Researcher: An exposed leucine lies under both binding helices of this minibinder. It belongs to the target, a MoaD/ThiS family protein from Chitinophagaceae.

Target sequence: MTDTLTIRCFGQLTELLGGDKLVMPIVSDSDELLRSLINKYPFLLTTKFIVSIDRKVIRTKTQLTSESEIAIMPPFSGG

Starting binder: MSVYEYLRILLKKIMNDEKLLQPETVDTIEENYNMYGGRLIDSEKERAEIRRLIREAKAKAEAAANQ

Predicted structure:
């Protein structure tokens, strides 16, 4: 069964999350994705990160498919 | 646990531990809340409580930094 999605991890998040890829059960949208990530990795609540879907930083609830390209990364802009 | 419960517990914990009560930690929690966390909480009552706890944590962190 291909009921999973893959999240690519970049920067220091690779070390924090244990690799350059996370595999999770498929979810329908970005809010469910974030809920799943926070439930599995509660330290994300104190970590600076952004999520993109199909190379676009998510700002609102976004639908997902098995074709969606999902990434989690540190913010690239900073002080 | 829900995102609300994680945030509530986290904010209470950092306010009770001087080592955890850092301005940059509270700022990160607030940024994450504004970016996505608030949308993950379905109840306005619960969102209001988290916003109150963030304000309280910010005030405590600023007071500690001024001492």
């Amino acid at each position: 069964m291909t009921d999973t999605l893959t999240i690519r991890c970049f920067g220091q998040l690779t070390e924090l999350l244990g690799g350059d890829k996370l595999v999770m059960p498929i979810v329908s949208d970005s809010d469910e994705l974030l809920r799943s990530l926070i439930n599995k990795y509660p330290f994300l609540l104190t970590t600076k990160f952004i999520v993109s879907i199909d190379r676009k930083v998510i700002r609102t609830k976004t639908q997902l498919t098995s074709e969606s390209e999902i990434a989690i990364m540190p913010p690239f802009s900073g002080g | 646990m829900s995102v609300y419960e994680y945030l509530r517990i986290l904010l209470k914990k950092i306010m009770n531990d001087e080592k955890l009560l850092q301005p940059e930690t509270v700022d990160t929690i607030e940024e994450n809340y504004n970016m996505y966390g608030g949308r993950l909480i379905d109840s306005e009552k619960e969102r209001a409580e988290i916003r109150r706890l963030i304000r309280e944590a910010k005030a405590k962190a600023e007071a500690a930094a001024n001492q």

Modeller: That is target Leu45. All structures and effects here are computed from predicted interfaces, not measured.

Researcher: What do p.Glu31Asp and p.Asn32Val do in the binder's second helix?

Modeller: Computed binding hardly moves. Asp31 forms a salt bridge with target Lys48, while Val32 trades hydrogen bonds to the backbone of target Leu44, Leu45 and Thr47 for packing on Leu45. Gain and loss may cancel, and the starting design stays.

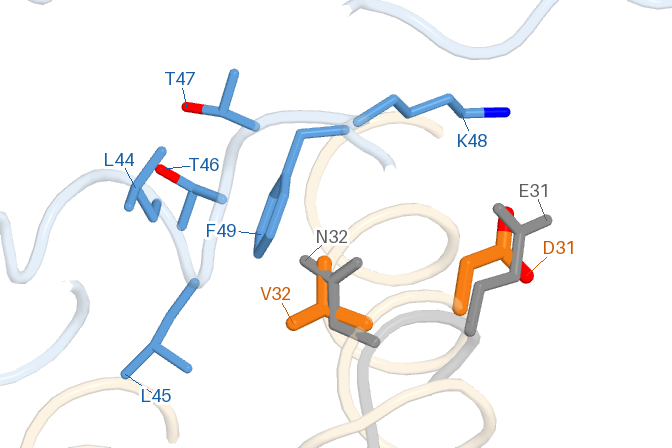
Substitutions p.Asn32Val and p.Glu31Asp beside target Leu44 to Phe49, with old side chains gray, new ones orange and target residues blue. Here and below, any dashes link polar atoms that lie close in one sampled model; only those that persist from model to model count as bonds in the text.

Researcher: And p.Thr25Leu with p.Thr28Ile, earlier in that helix?

Modeller: This variant ranks better and becomes the current lead. Leu25 rests against target Thr46, which the threonine only grazed, and Ile28 keeps its contacts with target Thr46, Thr47 and Lys48. Larger nonpolar side chains probably cover this patch more fully.

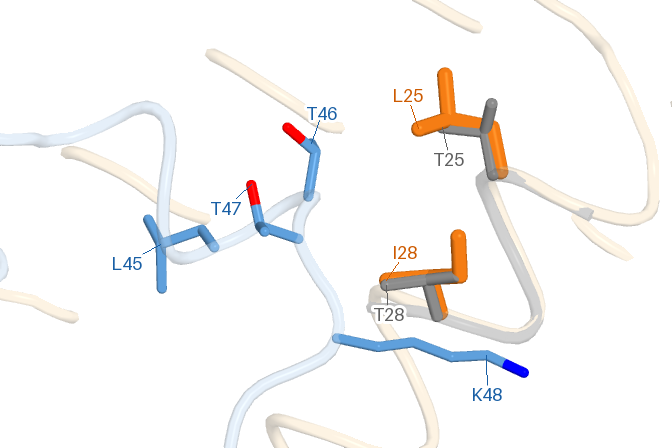
Substitutions p.Thr28Ile and p.Thr25Leu near target Leu45 to Lys48.

Researcher: What about p.Gln22Asp in the preceding loop, with p.Met35Phe in the second helix?

Modeller: It is expected to be a weaker binder. Position 22 stays off the target, and Phe35 only brushes target Ile50 and Arg59. Binder Tyr6 loses packing on target Asn39, but the contacts offer no clear explanation.

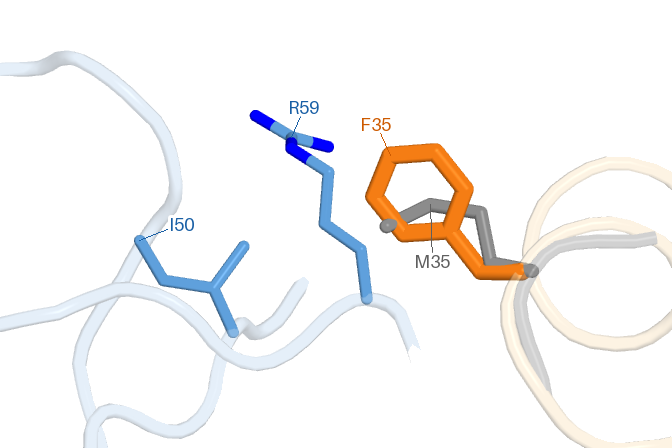
Substitution p.Met35Phe near target Ile50 and Arg59.

Researcher: How does p.Tyr6Gln, in the first helix, fare with p.Leu25Asp?

Modeller: Computed binding goes down. Tyr6 hydrogen-bonds to target Asn39 and lies against Pro42 and Leu45, whereas Gln6 meets only target Ile38. Asp25 leaves target Thr46. Both polar replacements give up nonpolar contact, so either could be responsible.

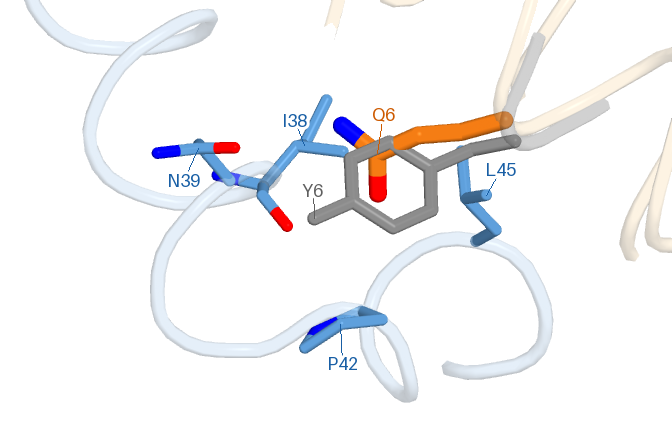
Substitution p.Tyr6Gln among target Ile38, Asn39, Pro42 and Leu45.

Researcher: Take p.Met1Asn at the N-terminus, with p.Leu25His.

Modeller: That ranks worse than the current lead. Position 1 skims target Asn39 either way, while His25 lets go of target Thr46. As with aspartate, a polar side chain seems poorly suited to position 25.

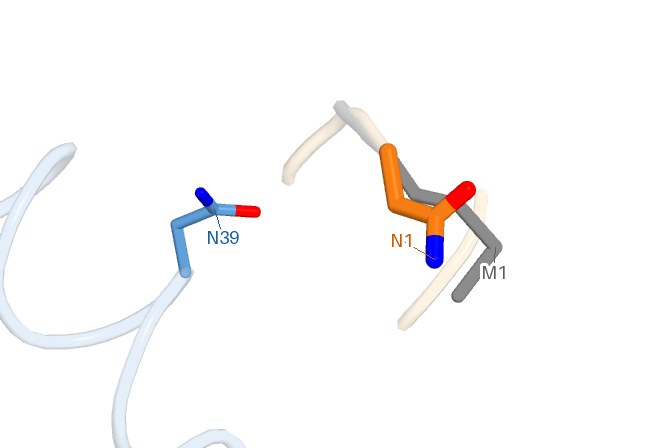
Substitution p.Met1Asn beside target Asn39.

Researcher: What follows from p.Glu31Met and p.Arg39His, late in the second helix?

Modeller: The variant is predicted to bind more weakly. Met31 loses a marginal contact with target Lys48. Arg39 pairs with target Asp31 and lies along Thr60; the shorter, mostly neutral histidine manages only a hydrogen bond to Asp31, which plausibly contributes.

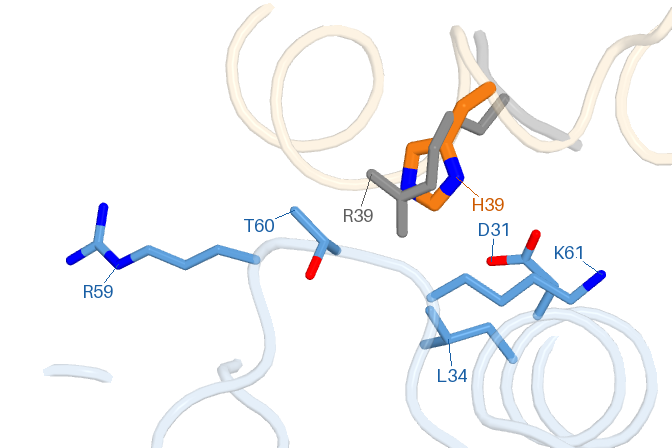
Substitution p.Arg39His near target Asp31, Leu34, Arg59, Thr60 and Lys61.

Researcher: And p.Leu10Phe in the first helix, with p.Tyr36Leu in the second?

Modeller: Computed binding falls sharply. Phe10 still meets target Thr46. Leu36 keeps target Leu34 and Phe49 but loses Ile38 and, lacking a hydroxyl, the hydrogen bond to the Leu44 backbone. Binder Tyr6 also parts from target Asn39. Removing Tyr36 is a likely cause, though the bulkier Phe10 could share the blame.

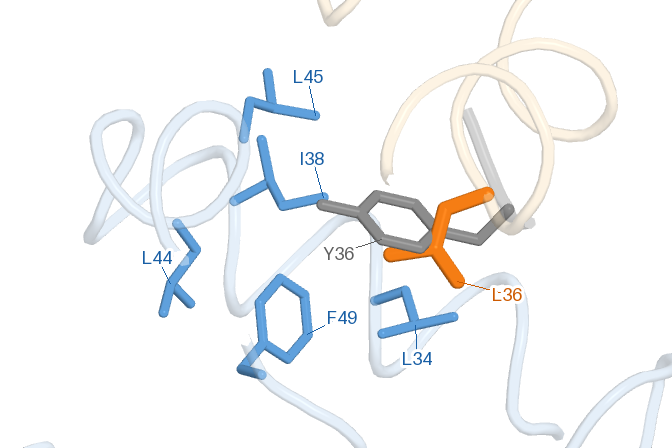
Substitution p.Tyr36Leu among target Leu34, Ile38, Leu44, Leu45 and Phe49.

Researcher: What happens with p.Tyr6His and p.Arg39Asn?

Modeller: The ranking is essentially unchanged, so the current lead stays. His6 retains a hydrogen bond to target Asn39 and contact with Pro42. The binder's new Asn39 forfeits the salt bridge to target Asp31, but binder Val3 and the Leu40 backbone engage target Arg35, perhaps compensating.

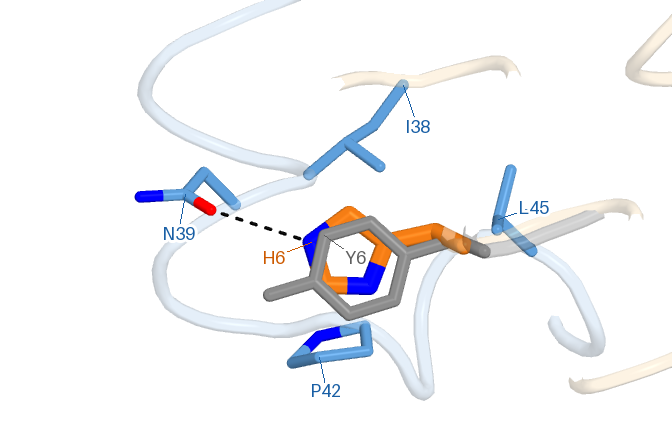
Substitution p.Tyr6His alongside target Ile38, Asn39, Pro42 and Leu45.

Researcher: How about p.Gly37Leu in the second helix and p.Lys45Glu in the third?

Modeller: It is predicted to bind more tightly, and both substitutions carry forward. Leu37 reaches target Ile38, where glycine offered no side chain, while binder Glu45 makes no lasting contact. Added nonpolar packing, with leucine's greater helix preference, may outweigh binder Tyr6 losing its hydrogen bonds to target Asn39.

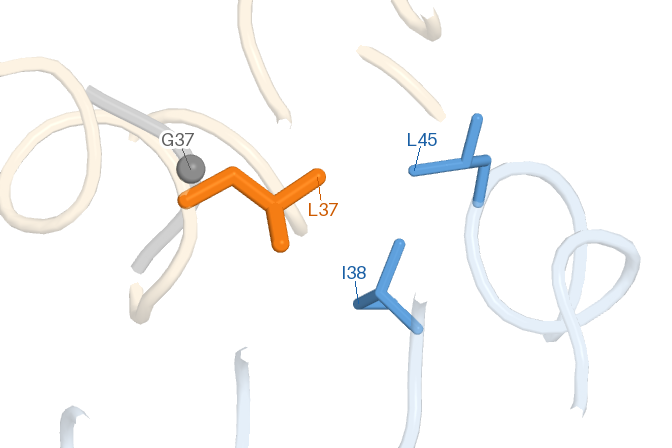
Substitution p.Gly37Leu near target Ile38 and Leu45.

Researcher: And p.Tyr6Arg with p.Leu40Ala, at the end of the second helix?

Modeller: Computed binding goes up, making this the current lead. Arg6 restores a hydrogen bond to target Asn39 and keeps Pro42. Ala40 gives up packing on target Asp31, Leu34 and Arg35, but its backbone hydrogen-bonds to Arg35. Binder Val3 settles against target Arg35 and Ile38, suggesting a shifted fit that either substitution could allow.

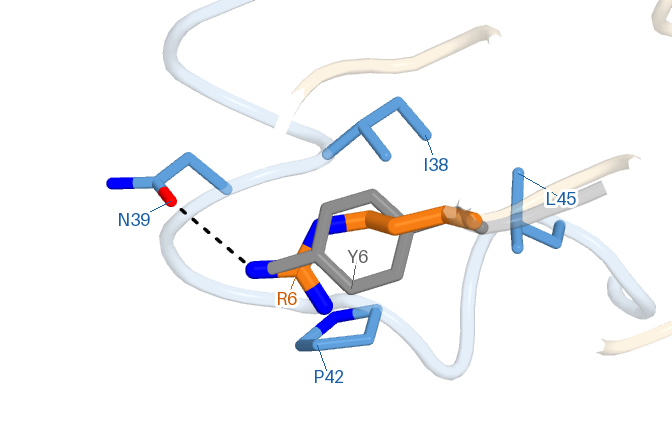
Substitution p.Tyr6Arg beside target Ile38, Asn39, Pro42 and Leu45.

Researcher: What of p.Arg6Met with p.Arg39Thr?

Modeller: That ranks far worse. Met6 touches target Ile38 and Asn39 without the hydrogen bond. Thr39 is too short and uncharged to replace the salt bridge to target Asp31, and loses the hydrogen bond to the Arg59 backbone. The missing polar links probably add up.

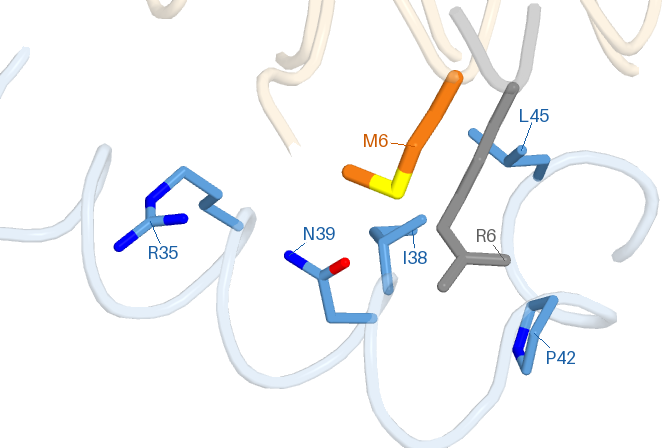
Substitution p.Arg6Met near target Arg35, Ile38, Asn39, Pro42 and Leu45.

Researcher: Consider p.Ala40Asp and, in the following loop, p.Ile41Gln.

Modeller: This is expected to be a much weaker binder. Both positions lose touch with target Arg35, and binder Leu37 leaves target Ile38. Asp40 may be repelled by target Asp31, though the glutamine's share is unknown.

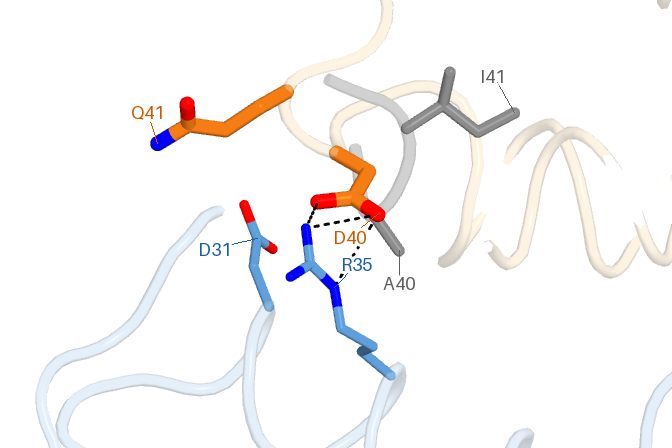
Substitutions p.Ala40Asp and p.Ile41Gln near target Asp31 and Arg35.

Researcher: And p.Arg39Leu with p.Ile41Leu?

Modeller: Computed binding drops steeply. Leu41 grazes target Arg35, as isoleucine does. Leu39 has no polar group for target Asp31 or the Arg59 backbone, making it the likelier cause.

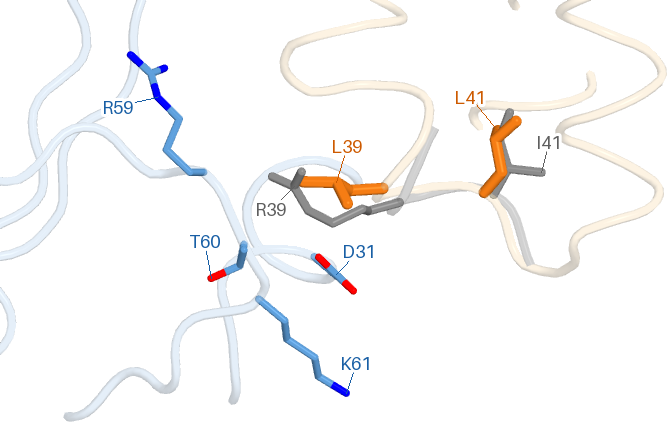
Substitutions p.Arg39Leu and p.Ile41Leu near target Asp31, Arg59, Thr60 and Lys61.

Researcher: What do p.Leu25Pro and p.Ala40Leu do?

Modeller: They rank about level with the current lead, which stays. Pro25 only skims target Thr46. Leu40 swaps the backbone hydrogen bond for packing on target Asp31, Leu34 and Arg35, while binder Val3 loses its contacts. Neither Leu25 nor Ala40 appears indispensable.

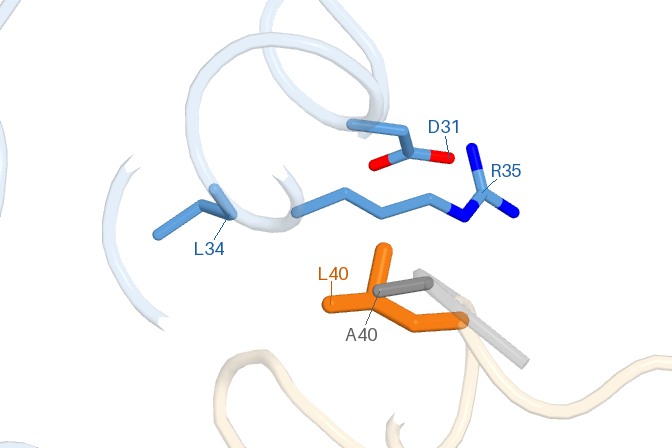
Substitution p.Ala40Leu beside target Asp31, Leu34 and Arg35.

Researcher: How do p.Ile28Val and p.Ile41Lys compare?

Modeller: The variant is predicted to bind far more weakly. Val28 keeps isoleucine's partners, and Lys41 even gains a salt bridge with target Glu32. However, binder Ala40 loses its hydrogen bond to target Arg35, and binder Arg6 leaves target Pro42. These changes don't readily explain so large a drop.

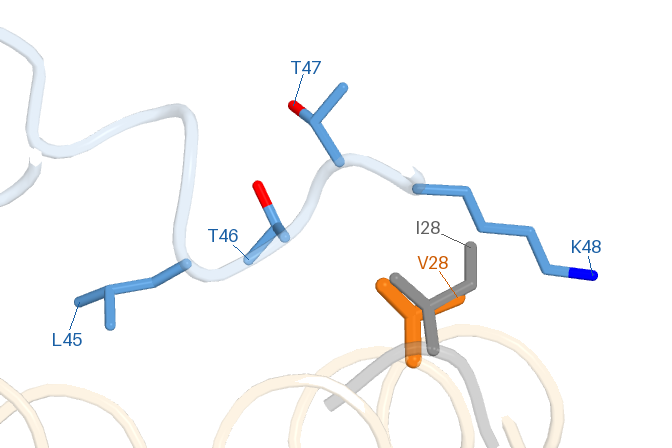
Substitution p.Ile28Val near target Leu45 to Lys48.

Researcher: And p.Ile29Ala, in the second helix, with p.Arg39His?

Modeller: It ranks much worse. The small Ala29 no longer reaches target Thr46, and His39 only brushes target Asp31, Arg59 and Thr60. Lost packing and a lost charge pair may both matter.

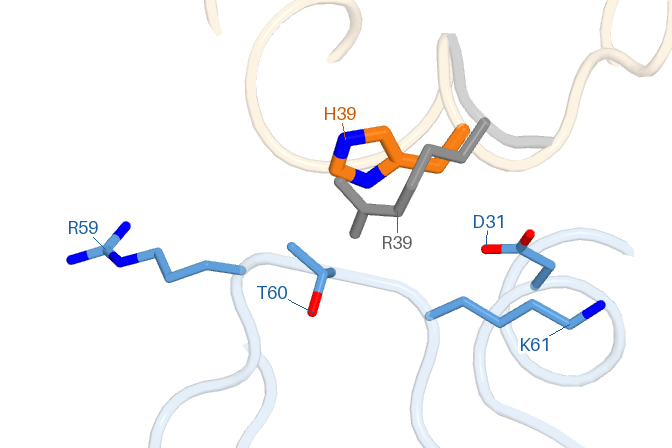
Substitution p.Arg39His beside target Asp31, Arg59, Thr60 and Lys61.

Researcher: Which design comes out best overall?

Modeller: The one carrying p.Tyr6Arg, p.Thr25Leu, p.Thr28Ile, p.Gly37Leu, p.Leu40Ala and p.Lys45Glu. It ranks far better than the start, with a confidently predicted interface.

Final binder: MSVYERLRILLKKIMNDEKLLQPELVDIIEENYNMYLGRAIDSEEERAEIRRLIREAKAKAEAAANQ

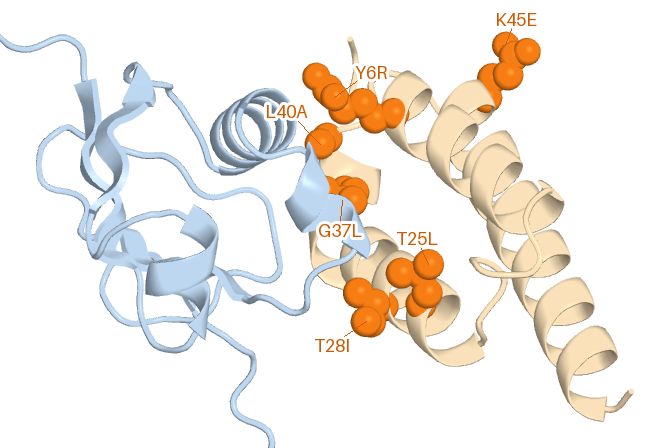
The whole final complex, with target pale blue, binder pale orange and side chains differing from the start as orange spheres.

Researcher: What does this target want from a binder?

Modeller: The predictions favor nonpolar cover over target Leu45 and Thr46, from binder Leu7, Leu10, Leu25, Ile28 and Ile29, and over target Ile38, from Val3 and Leu37. Binder Tyr36 sits against target Leu34 and Phe49 and hydrogen-bonds to the Val51 backbone. Polar links complete the interface: binder Asn32 to the target backbone, Arg6 to target Asn39, Arg39 to target Asp31, and Asp42 to target Arg35.

They disfavor polar side chains at binder position 25, an acid at 40, shrinking Ile29 or Tyr36, and replacing Ile41. Replacing Arg39 usually accompanies weaker predicted binding, with asparagine the exception. Because substitutions come in pairs, each single-position preference remains an inference.